User: The target is Adaptin ear-binding coat-associated protein 1.

Target sequence: MATEGEYESVLCVKPDVNVYRIPPRASNRGVRAADWKLDAPDWTGRMRVTARGKVAYVKLEDKISGELFAQAPVEEYPGIAVETVSDSSRYFVLRIQDDGGRSAFIGIGFGDRGDSFDFNVALQDHFKYVDATYYFSSIKLIFELEADPTVPASRI

Starting binder: GRRRRRRRRLRRIALRLGFPTVEVLLEAMEELLEFLEEIEEAMEEEEDDDGDSEERRARRRVRRRLVRRLRSHKRELRELIREVRKMQQ

Every structure and binding outcome discussed here is a computational prediction, not a measurement.

Binder V62, in helix 3, grazes target S9, V10 and L11. Does V62T bind more poorly than the starting design, as my colleague thinks?

Model: No, it is predicted to bind far more strongly and becomes the baseline. T62 still skims S9 and V10, while binder I39 and L66 gain contacts with target Y129, and binder R63 loses its salt bridge to D125. The local contacts hardly explain so large a gain.

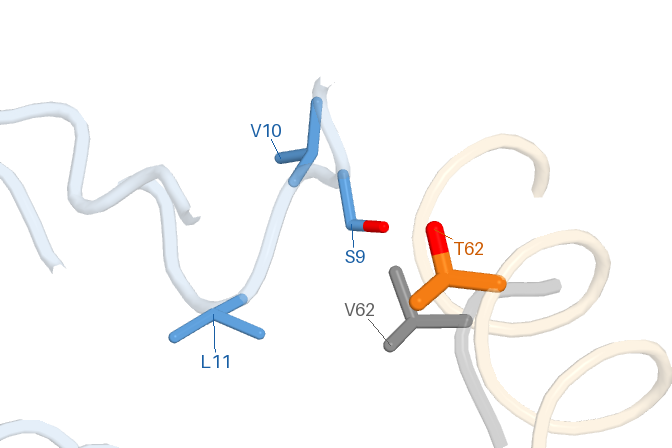
V62T, with the old side chain gray, the new one orange, and target S9, V10 and L11 blue. These views use one predicted model apiece and draw its polar contacts as dashes; the text goes by what most predictions agree on, which may be fewer bonds.

User: Binder H73, in helix 3, rests against target T133 and F136. What would you anticipate from H73K?

Model: A large predicted decline, with no reliable placement of the binder. A flexible, charged lysine may suit this patch less than a compact ring.

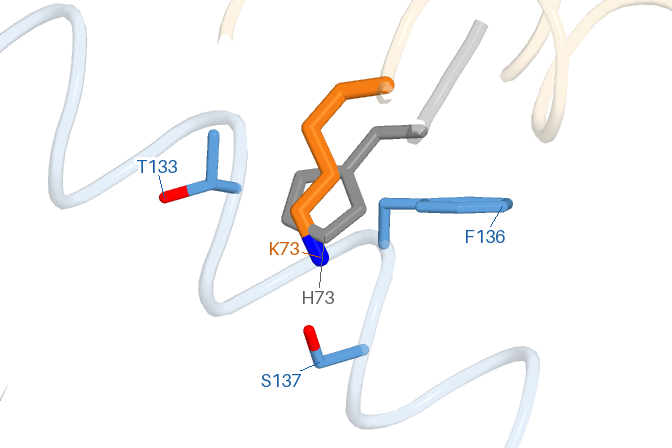
H73K with target T133, F136 and S137.

User: Binder R12, in helix 1, forms a salt bridge with target E146. How does R12E alter recognition?

Model: Predicted recognition worsens sharply, and the binding mode becomes uncertain. Attraction to E146 probably turns into repulsion.

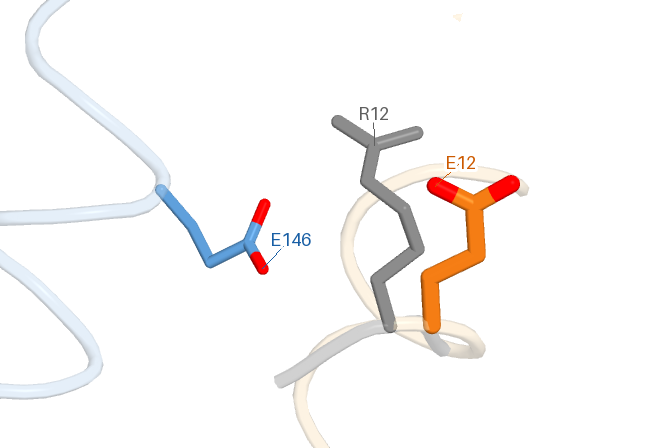
R12E overlaid on the baseline's pose, with target E146.

User: Returning to binder H73, against target T133 and F136, is H73F beneficial?

Model: No, it is predicted to be detrimental, though less so than lysine. F73 keeps both neighbours, but binder L66 loses its backbone hydrogen bond to Y129, and binder L36 leaves A132. Histidine's size and polarity may matter alongside its ring.

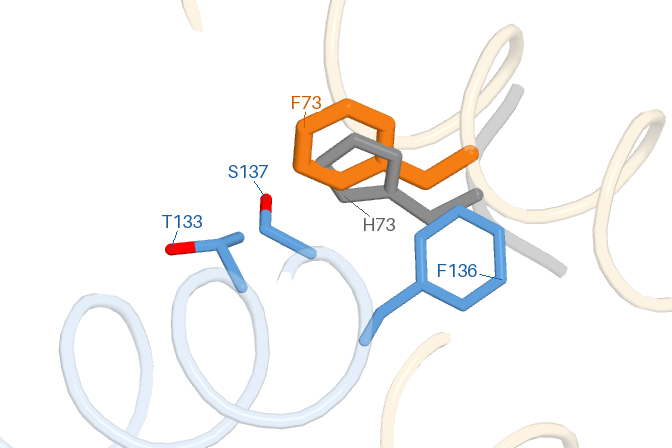
H73F with target T133, F136 and S137.

User: Binder L66, in helix 3, lies against target Y129 and shares that backbone hydrogen bond with it. Would L66M strengthen the grip?

Model: Yes, predicted binding strengthens, making this the baseline. M66 stays against Y129 without the hydrogen bond, while binder A58 reaches V10 and binder R9 reaches D148. An unbranched chain may settle more easily here.

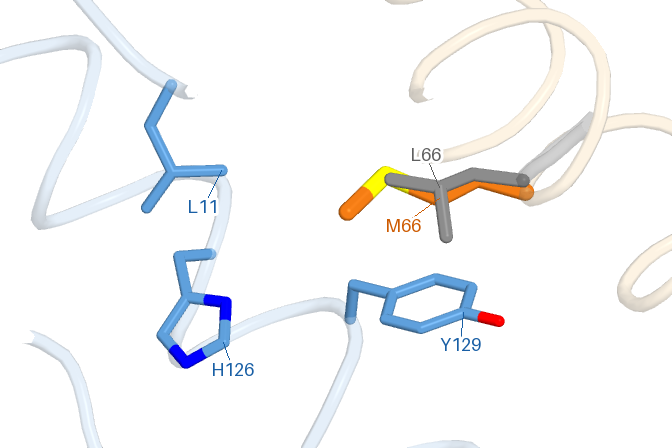
L66M with target L11, H126 and Y129.

User: Binder M43, in helix 2, and M66 both touch target Y129. Would M43E/M66F beat the baseline?

Model: Probably not; it falls far short in the prediction, with no dependable arrangement of the complex. Either a new charge or a rigid ring could disrupt the fit around Y129.

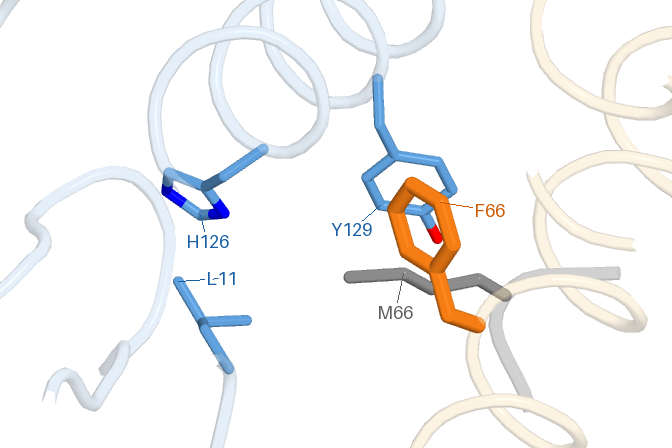
M66F overlaid on the baseline's pose, with target L11, H126 and Y129.

User: Binder M66 meets target Y129, and binder L77, also in helix 3, meets F136. Is my colleague right that M66I/L77F binds more poorly?

Model: Yes, predicted binding is much weaker, and the binder's position is unclear. Branching at 66 or bulk at 77 could be responsible.

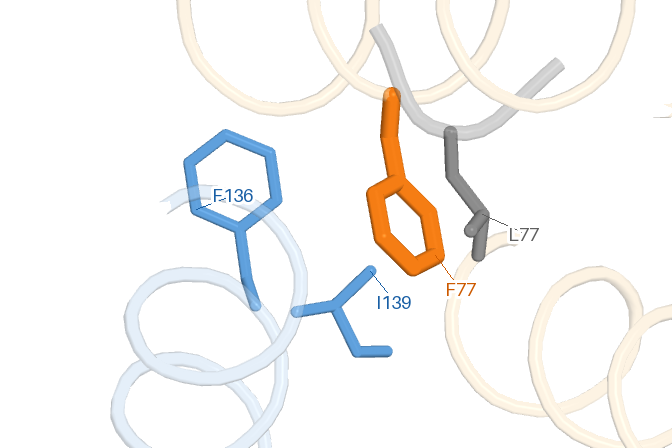
L77F with target F136 and I139.

User: Binder R16, in helix 1, touches target I142 and forms a salt bridge with E146. What would you expect from R16G?

Model: Essentially no change in predicted binding, so the baseline stays. G16 makes no lasting contact, but binder R12 may be enough to satisfy E146.

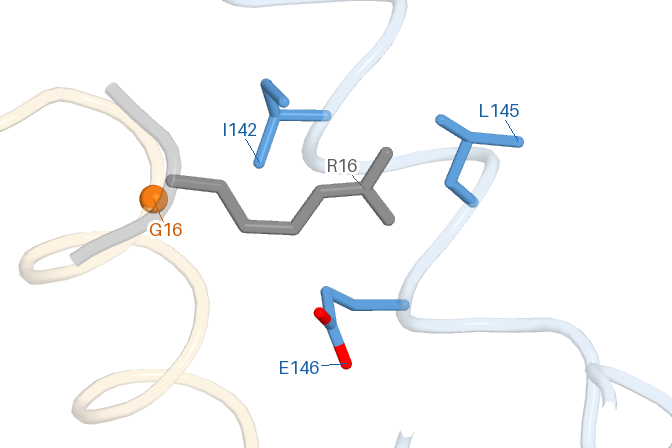
R16G with target I142, L145 and E146.

User: Binder I13, in helix 1, nestles against target I142, F143 and E146. How does I13F affect recognition?

Model: Predicted recognition worsens. F13 trades E146 for I139, and target F143 loses binder M29 while gaining M87. The larger ring seems to disturb a snug hydrophobic cluster.

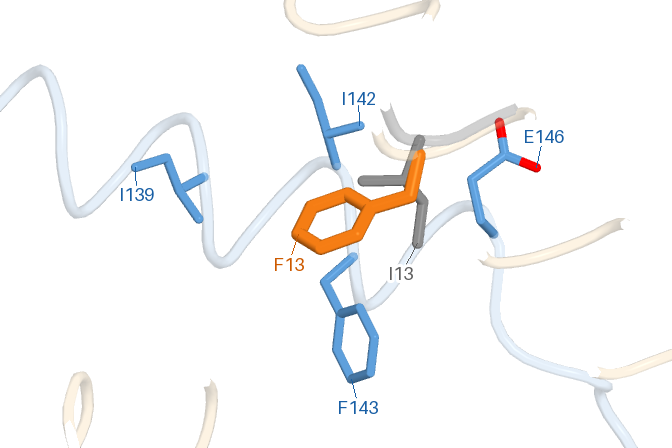
I13F with target I139, I142, F143 and E146.

User: Binder R9, in helix 1, hydrogen-bonds to the backbone of target F143 and E146 and lies along E146 to D148. Binder E76, in helix 3, touches F136 and forms a salt bridge with K140. Is R9A/E76V beneficial?

Model: No, it is predicted to be inconsequential. A9 only brushes E146, and V76 keeps just F136. The lost polar bonds appear dispensable, unless one change offsets the other.

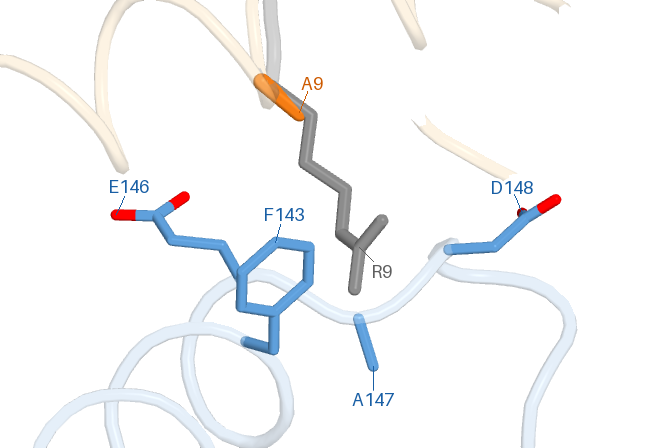
R9A with target F143, E146, A147 and D148.

User: Binder L10, in helix 1, touches target F143, and binder R59, in helix 3, touches L11. Would L10E/R59Y tighten the grip?

Model: No, predicted binding stays roughly where it was. Y59 keeps L11, while E10 lets go of F143, suggesting that this contact is secondary.

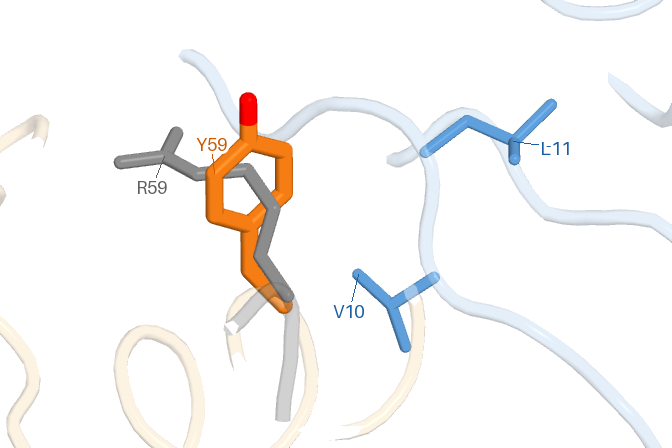
R59Y with target V10 and L11.

User: Binder R2, at the start of helix 1, touches target T150. Would R2P beat the baseline?

Model: Probably not; they are predicted to be even. P2 has no stable contact, but this spot is peripheral, and a helix's first turn generally tolerates proline.

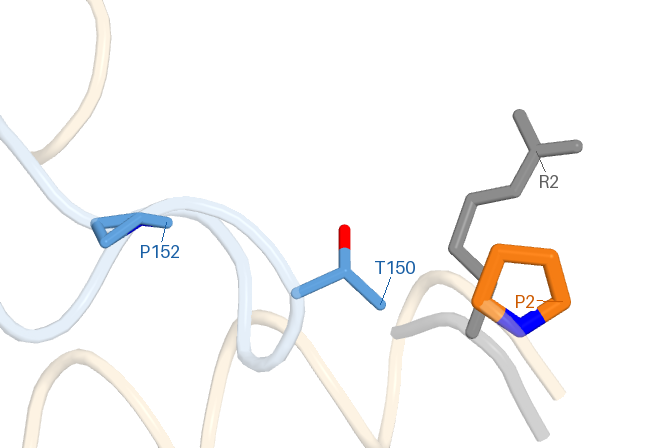
R2P with target T150 and P152.

User: Binder R59 lies against target L11, and binder M66 against Y129. Does R59Q/M66R bind more poorly, as my colleague suspects?

Model: No, it is predicted to bind more strongly and becomes the baseline. Q59 keeps L11 and adds a hydrogen bond to the V13 backbone. R66 keeps Y129 and hydrogen-bonds to H126. Both seem to add a polar anchor while preserving packing, though neither can be credited alone.

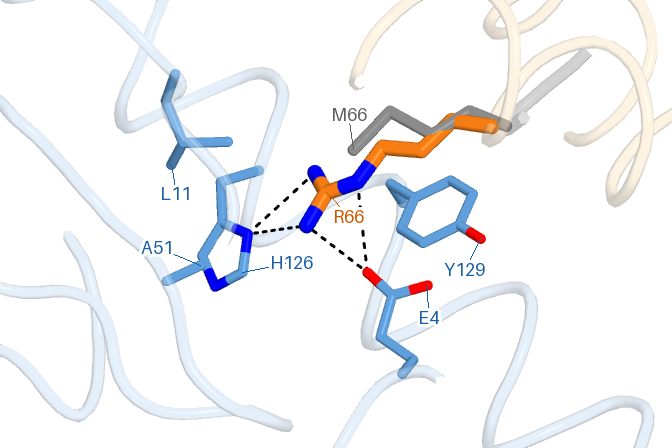
M66R with target E4, L11, A51, H126 and Y129.

User: Binder F19, in a loop, grazes target Y135, and binder E76 touches F136 and pairs with K140. What would you anticipate from F19H/E76F?

Model: A predicted decline. H19 loses Y135, while F76 touches F136 and K140 without a salt bridge. The variant with V76 tolerates losing that bridge, so bulk at 76 or the histidine at 19 seems a likelier cause.

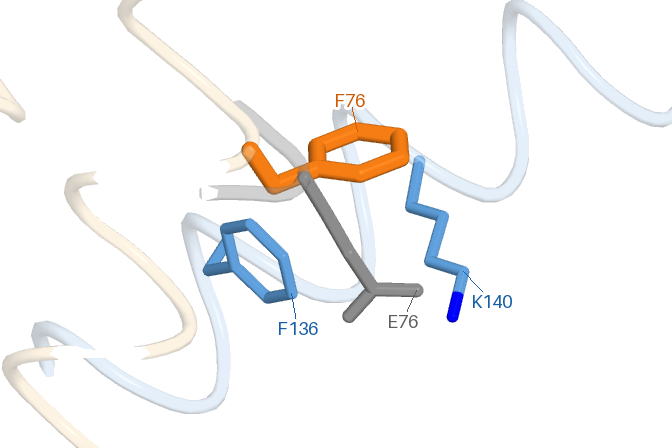
E76F with target F136 and K140.

User: Binder L10 touches target F143, and binder R56, in helix 3, sits near the similarly charged K14. How does L10W/R56T alter recognition?

Model: Predicted recognition worsens. W10 keeps F143 and T56 has no persistent contact, while binder R12 and E76 lose packing against E146 and K140, respectively. Tryptophan may crowd the cluster around F143, but its effect cannot be separated from that of R56T.

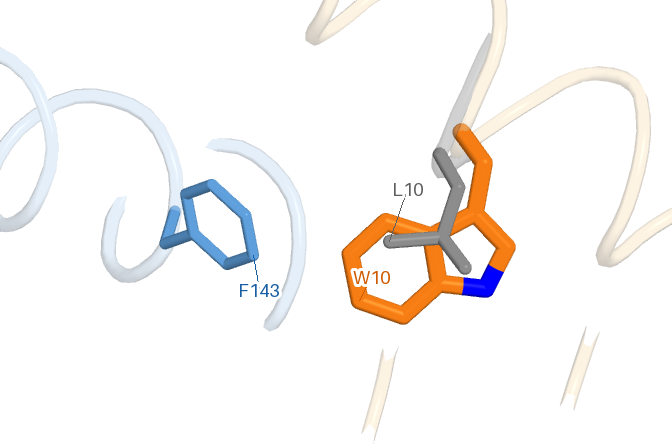
L10W with target F143.

User: Binder E46, in a loop, sits near target D125, another acid. Is E46M beneficial?

Model: No, it is inconsequential in the prediction. M46 only skims D125, so the repulsion it removes is probably weak.

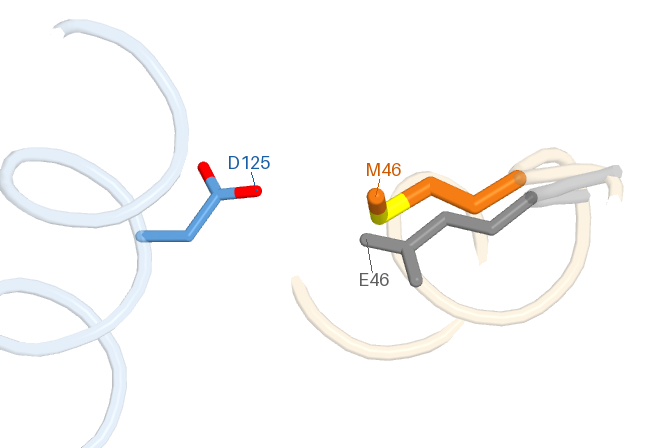
E46M with target D125.

User: Binder I39, in helix 2, leans on target K128 and Y129. Would I39L strengthen the grip?

Model: No, predicted binding holds about level. L39 keeps both contacts, though binder L10 and L36 slip from F143 and A132. Either aliphatic shape seems to fit.

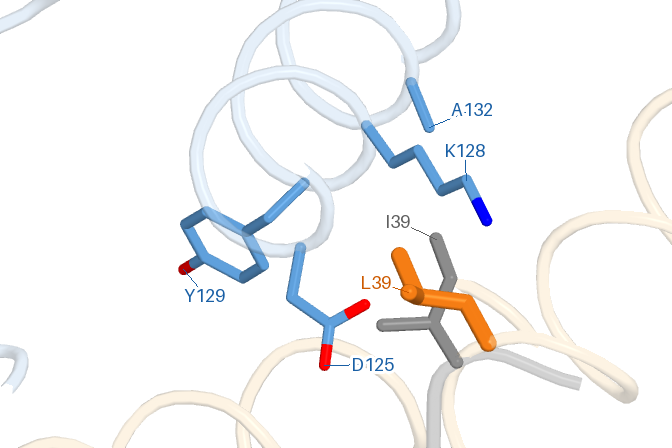
I39L with target D125, K128, Y129 and A132.

User: Which design is best overall, and what does this target want?

Model: The best carries R59Q/V62T/L66R. It is predicted to bind far better than the starting design, with a confidently modelled interface.

Final binder: GRRRRRRRRLRRIALRLGFPTVEVLLEAMEELLEFLEEIEEAMEEEEDDDGDSEERRAQRRTRRRRVRRLRSHKRELRELIREVRKMQQ

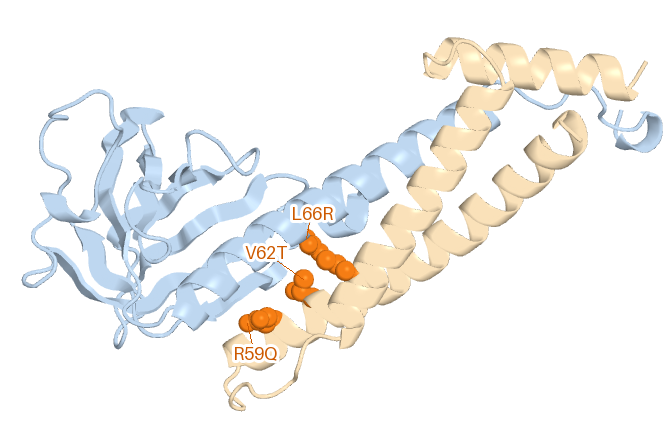
The final complex, with the target pale blue, the binder pale orange and the changed side chains as orange spheres.

The predictions favor hydrophobic coverage of the target's helical face from Y129 to F143. Binder I13, L17, M29, L80 and V84 cover the end bearing I139, I142 and F143. Binder L32 and L77 meet F136, and binder I39, M43 and L70 surround Y129.

They also favor a few well-placed polar residues in the binder: arginine at 12 facing target E146, histidine at 73 beside T133 and F136, and threonine at 62, which in the final model hydrogen-bonds to the V10 backbone. Position 66 appears to suit a long, unbranched chain, with arginine reaching target H126 and accompanied by glutamine at 59, which reaches the V13 backbone.

The predictions disfavor glutamate at binder position 12, lysine or phenylalanine at 73, and phenylalanine at 13. Larger aromatics at 10, 66, 76 and 77 are also suspect, though each appears only alongside another change. Binder positions 2, 16 and 46 look more forgiving.